The surface this nanobody covers is mostly helical, with exposed nonpolar side chains among charged and polar ones. It belongs to a DUF1844 domain-containing protein from the Terrabacteria group.

Target sequence: MTMADNEPQEPHEQLADTVELLRWIIGVLGGSAWQNLGLIPNPATKKVARNLDDARLAIDAAASLIEHLKPRVDETERRELDTLLANLRLNFVEQQAKSEQPG

Starting nanobody: DVQLVESGGGLVQPGGSLRLSCAASGFTLGDQVSGWFRQAPGKEREFIGAISSRNGNEYYEVSEKGRFTISRDNSKNTLYLQMNSLRPEDTAVYYCAAAERSREDGYYAYWGQGTLVTVSS

This is the structural model for those sequences.
């Protein structure tokens, strides 16, 4: 009787991989964008606040990293990245329109 | 049940015009921000612009300003993209999308299947 698998897999090994690091950073920037769009609360303050300049910066930075990640991932993940970026860009337009309409 | 269907694509000569339509069903288009994207072969999906919910404020990426116009007809639940002065580099699959506001922590765009625009002599 032989052991089928005795090689351990360290969870942080995936985070050290540059592709996994890109995924993580894109997630952080996406969260920052959502917070700055005023659509989710800041997890530290528990408050919702809109900062459209910071939202745009986070979205543009995420888009840049997504451009680097997409050639290294499968078609399913590429579509998910497109959808994330589209959501952020569309919601930026919506929140910008709301800030121009007091109310 | 939510569906977006693009139409109006086709072959057009340089300098020509096309009007794309995006018919929405399963939700009221005017209650959501919606917009247009395109993807040329071998290139990243590119944001063209969007129109906000209710008041219909239009936003365009700077590179497309003046040639493309986004509009929405709420009575037909349809989004439009008017494209003028078309160039071969405008050849792409054109997608409409609308952002769904979710009760959960996710915000998801619904996509149409796309309509192909080919600008060639």
């Amino acid at each position: 009787m032989t052991m089928a698998d005795n090689e351990p897999q360290e969870p942080h090994e995936q985070l050290a991989d540059t592709v996994e690091l890109l995924r993580w950073i894109i997630g952080v920037l996406g969260g920052s964008a959502w917070q700055n769009l005023g659509l989710i609360p800041n997890p530290a303050t528990k408050k919702v606040a809109r900062n459209l300049d910071d939202a745009r910066l986070a979205i543009d930075a995420a888009a840049s990293l997504i451009e680097h990640l997409k050639p290294r991932v499968d078609e399913t993940e590429r579509r998910e990245l497109d959808t994330l970026l589209a959501n952020l860009r569309l919601n930026f337009v919506e929140q910008q329109a709301k800030s121009e309409q007091p109310g | 049940d939510v569906q977006l269907v693009e139409s109006g694509g086709g072959l057009v000569q340089p300098g020509g015009s096309l009007r794309l339509s995006c018919a929405a069903s399963g939700f009221t288009l005017g209650d959501q921000v919606s917009g247009w994207f395109r993807q040329a072969p071998g290139k990243e999906r590119e944001f063209i612009g969007a129109i906000s919910s209710r008041n219909g404020n239009e936003y365009y990426e700077v590179s497309e300003k003046g040639r493309f116009t986004i509009s929405r007809d709420n009575s037909k639940n349809t989004l439009y993209l008017q494209m003028n002065s078309l160039r071969p580099e405008d050849t792409a699959v054109y997608y409409c999308a609308a952002a769904e506001r979710s009760r959960e922590d996710g915000y998801y765009a619904y996509w149409g299947q796309g309509t192909l625009v080919t600008v060639s002599s």

Every structure and binding outcome here is predicted by computation, not measured. At the start, the binder's framework and three CDR loops lie along the target from D82 to Q101, and CDR3 also reaches target W34 and L39. Each mutant is compared with the parent sequence, the best design so far, and its changes carry forward only if it is superior.

## Across the three loops

What does G35A+A50L+S53R+R101L do? The mutant is far inferior by the score. It has no reliable modelled placement, so its contacts are unknown. In the parent, binder A50 rests against target V93 and binder S53 hydrogen-bonds to target E94. Larger residues may disrupt both, but no single change can be blamed.

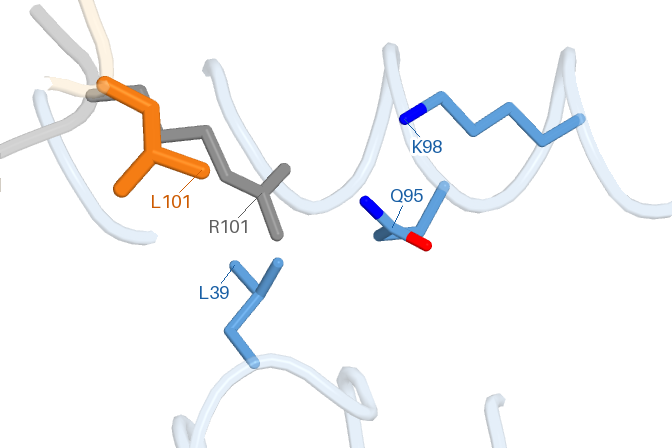
R101L overlaid on the parent's pose near target L39, Q95 and K98, with the old side chain gray, the new orange and target residues blue. Only one of the repeated predictions is pictured each time, with dashes for its possible hydrogen bonds; only those that persist from model to model count as bonds in the text.

## Hydroxyls and arginines

How does V33T+A50S+A99R+Y108R fare? It is expected to be a much weaker binder, and its position is uncertain. Binder V33, A50 and A99, one from each loop, previously covered target L90 and V93. Polar replacements plausibly suit that greasy patch poorly.

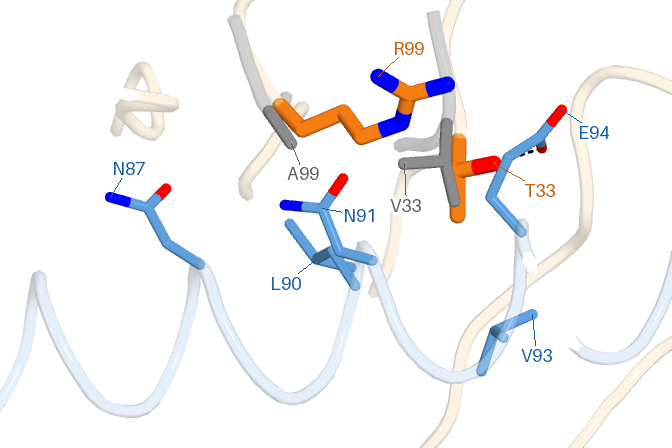
V33T+A99R with target N87, L90, V93 and E94.

## Asparagine at 109

Does A109N in CDR3 help? No, it is inferior by the score. Alanine touched target N87; asparagine adds target T83 and A86, hydrogen-bonding to the T83 backbone. However, binder Y107 loses its backbone bond to target N87, and binder W111 its packing against target T83, which may outweigh the gain.

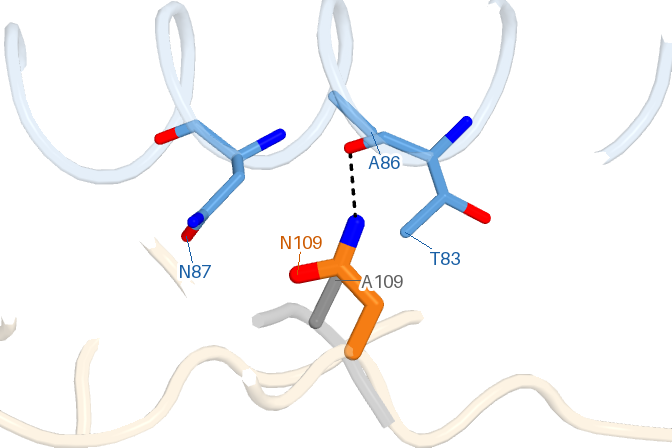
A109N beside target T83, A86 and N87.

## Lysine at 108

What about Y108K, next door? This mutant is expected to be a stronger binder and becomes the parent sequence. Both the aromatic ring and the charged lysine only graze target N87, so the contacts do not explain the gain.

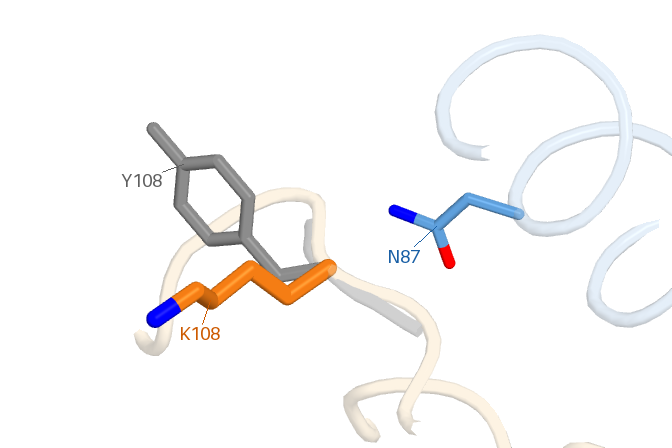
Y108K near target N87.

## Glutamine at 109

Would A109Q, a longer amide, suit CDR3? It is far inferior by the score. Glutamine keeps target N87 and reaches L90, but framework W111 loses its contacts with target D82 and T83, including a hydrogen bond. The extra length seems to dislodge the tryptophan.

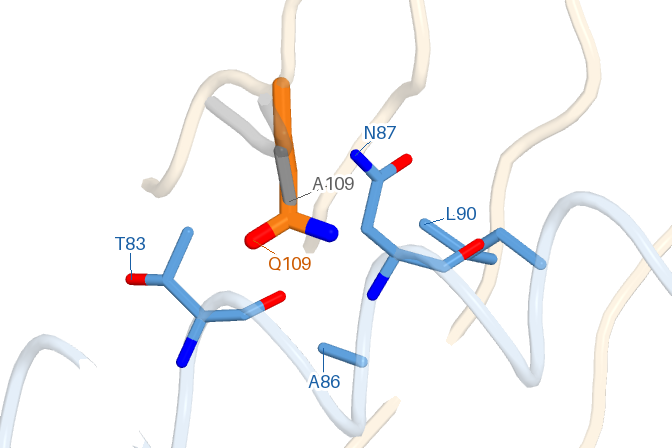
A109Q with target T83, A86, N87 and L90.

## Aspartate at 34

What follows from S34D in CDR1? A much weaker binder is expected. Either residue scarcely meets target L90, yet binder Y107 loses its bond to target N87, and binder A109 its packing there. A charge beside the nonpolar patch may unsettle the fit.

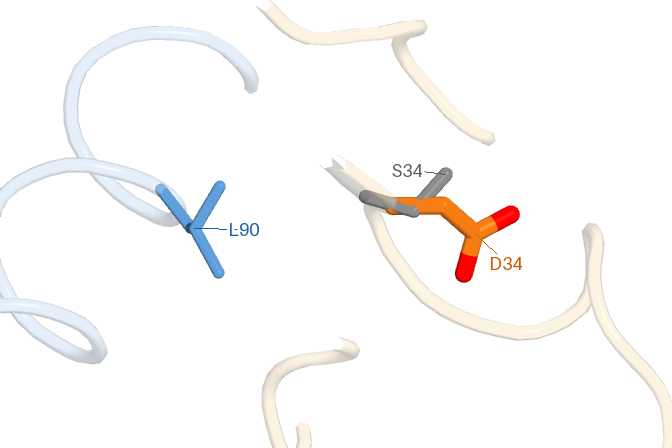
S34D near target L90.

## Serine at 109

Is the smaller step A109S an improvement? It is inferior by the score. Alanine's packing against target N87 fades to a light touch, and binder W111 loses target D82. All three replacements are larger and more polar than alanine and cost W111 a contact, suggesting a snug site.

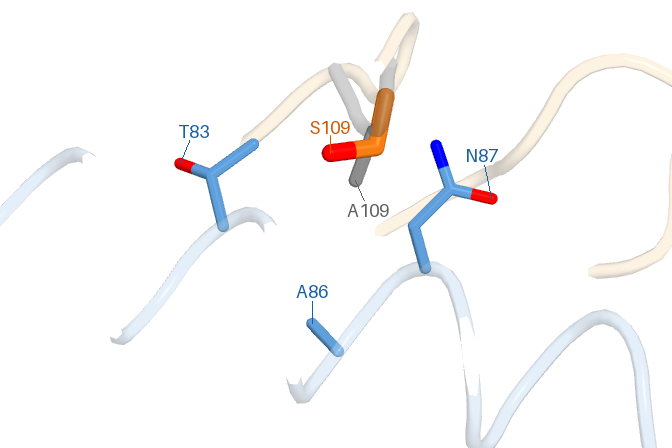
A109S with target T83, A86 and N87.

## Leucine at 52

How does CDR2 respond to S52L? The mutant is expected to be a far weaker binder. Leucine presses against target V93, E94 and A97, which serine only brushed, while binder V33 and A50 both lose target V93. Its bulk probably props those neighbours away from the helix.

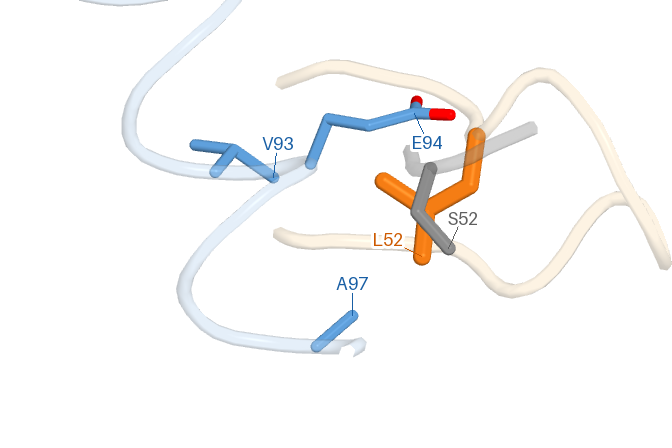
S52L against target V93, E94 and A97.

## Tyrosine at 54

And R54Y, in the same loop? It is superior by the score and joins Y108K in the parent sequence. Arginine had no lasting contact, whereas tyrosine lies against target A97, K98 and Q101 and makes a backbone hydrogen bond to target E94. The ring likely supplies a broad packing surface while removing a positive charge near the target's lysine.

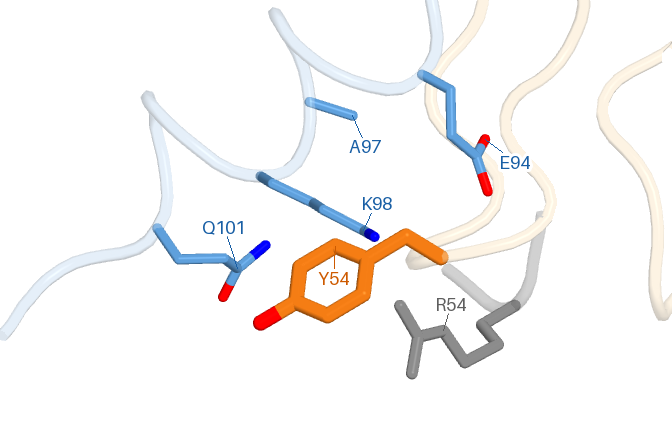
R54Y with target E94, A97, K98 and Q101.

## Threonine at 102

Does S102T in CDR3 matter? The mutant is about level by the score and is not kept. Neither residue steadily touches the target, so the added methyl group apparently has nothing to engage.

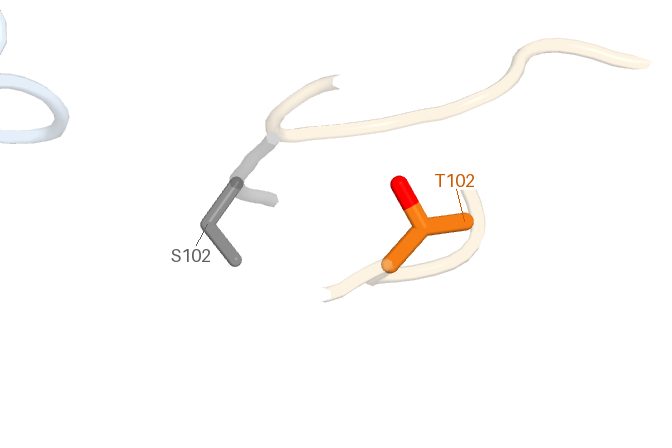
S102T with the parent overlaid on the mutant's pose and no target residue close enough to draw.

## Alanine at 52

What happens with S52A in CDR2? Predicted binding is about the same, and the parent sequence stays. A hydrogen bond to target E94 gives way to packing, while binder Y54 and N55 gain contacts with target Q101. The hydroxyl appears dispensable.

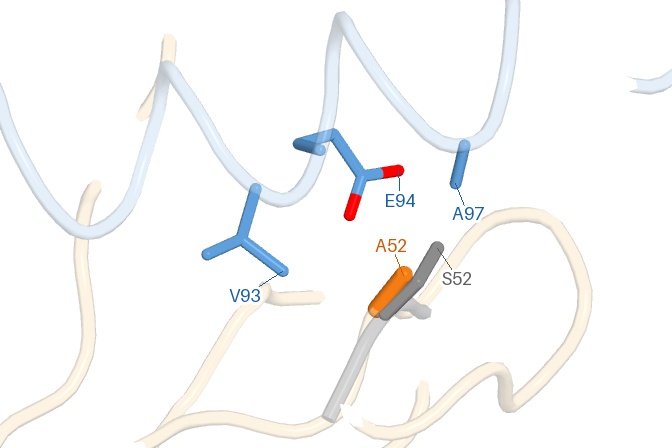
S52A beside target V93, E94 and A97.

## CDR1 and CDR3 together

Where does G35V+E100K+R101N+Y107N lead? To a mutant far inferior by the score. The binder shifts, and its residue 107 trades target W34 and N87 for E80 and L84. Binder K100 and N101 form new hydrogen bonds, but binder V33 loses target V93 and E94. Losing the aromatic ring may contribute, though that change is not isolated.

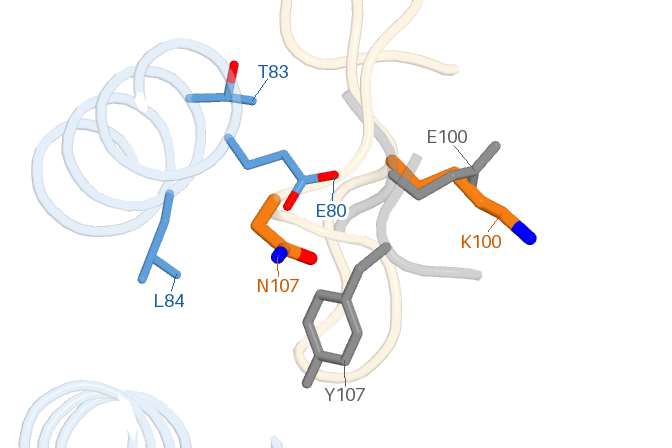
Y107N+E100K near target E80, T83 and L84, with the parent overlaid on the mutant's pose.

## Size and polarity

Can V33S+A50K+A98W+Y107I improve matters? It is expected to be a much weaker binder, with no dependable placement. In the parent, binder V33 and A50 cover target V93, and binder Y107 meets target W34. Added polarity, added bulk or the missing tyrosine ring could each be responsible.

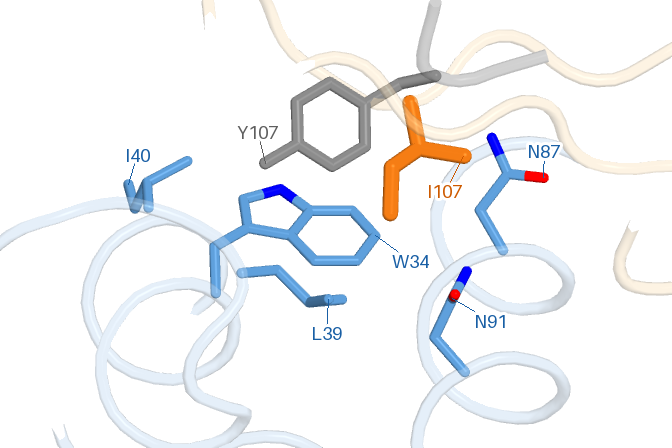
Y107I with target W34, L39, I40, N87 and N91.

## Valine at 50

What of A50V alone, in CDR2? It is far inferior by the score, and the complex cannot be modelled with confidence. Alanine sat against target V93. Since valine is also nonpolar, the likely trouble is a close fit that tolerates little alteration.

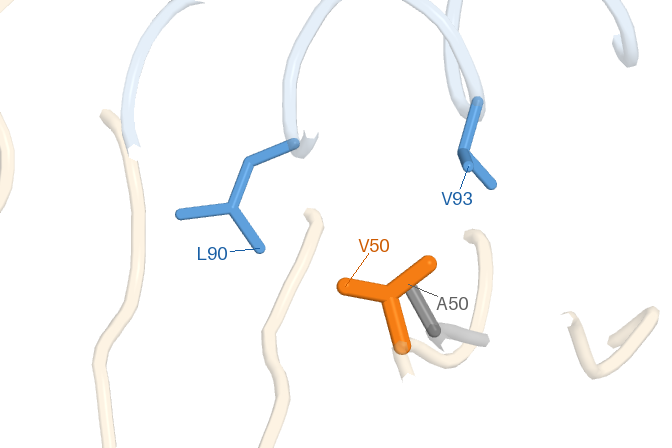
A50V near target L90 and V93.

## CDR2 and CDR3 together

How does S52A+N57K+S102T+D105G compare? It is expected to be a stronger binder, and all four changes are kept. Binder A52 packs against target E94 in place of a hydrogen bond; the other three make no stable contact. Nearby, binder Y59 switches its hydrogen bond from target R56 to target E100 and gains target A97. S52A and S102T were each neutral alone, so the benefit may come from N57K, D105G or the combination.

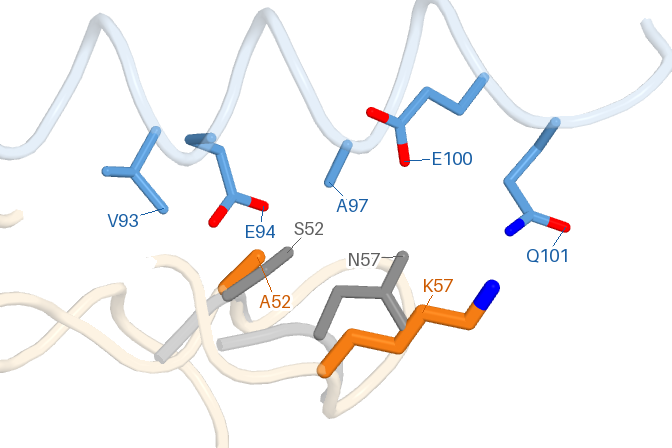
S52A+N57K with target V93, E94, A97, E100 and Q101.

## Size and charge

What does Q32S+V33A+Y54K+K108E bring? It is far inferior by the score. Binder A33 keeps target L90 but loses V93 and E94, and binder K54 holds none of tyrosine's contacts. Binder S32 and E108 only skim the target. Lost packing is a plausible cause, although the charge reversal at 108 may also count.

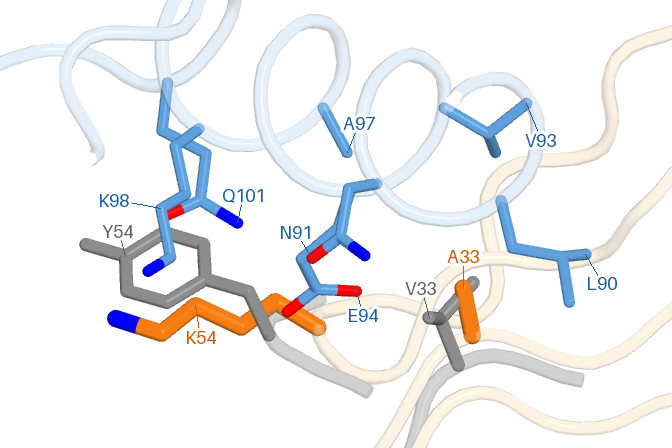
Y54K+V33A with target L90, V93, E94, A97, K98 and Q101.

## What the target wants

The best design carries S52A+R54Y+N57K+S102T+D105G+Y108K. It is far superior to the start by the score, and its interface is confidently predicted.

Final sequence: DVQLVESGGGLVQPGGSLRLSCAASGFTLGDQVSGWFRQAPGKEREFIGAIASYNGKEYYEVSEKGRFTISRDNSKNTLYLQMNSLRPEDTAVYYCAAAERTREGGYKAYWGQGTLVTVSS

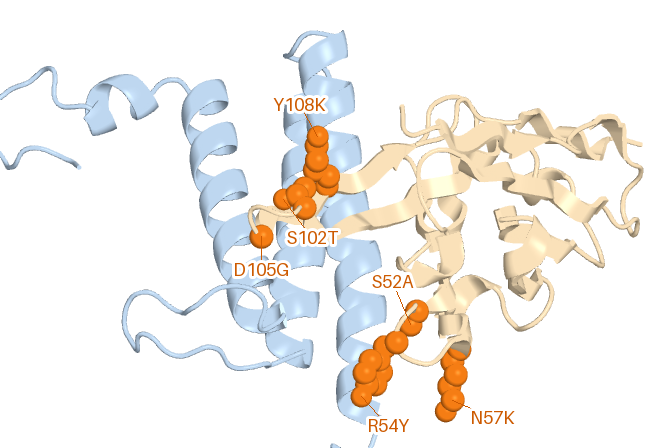
The final complex, with the target pale blue, the binder pale orange and changed side chains as orange spheres.

The predictions favor nonpolar cover over target A86, L90 and V93, supplied by binder V33, F37, F47, A50 and A99. Aromatic binder residues surround this centre: Y107 at target W34 and L39, W111 at target D82 and T83, and Y54 and Y59 around target A97. Hydrogen bonds from binder S53 and Y54 to target E94, and from the Y107 backbone to target N87, complete the fit, with framework E44 and E61 forming salt bridges to target K70 and R56.

They also favor alanine at binder positions 50 and 109, a small residue at 52 and, for unclear reasons, lysine over tyrosine at 108. They disfavor aspartate at 34 and extra bulk at the snug positions, where a side chain can gain contacts while its neighbours lose theirs.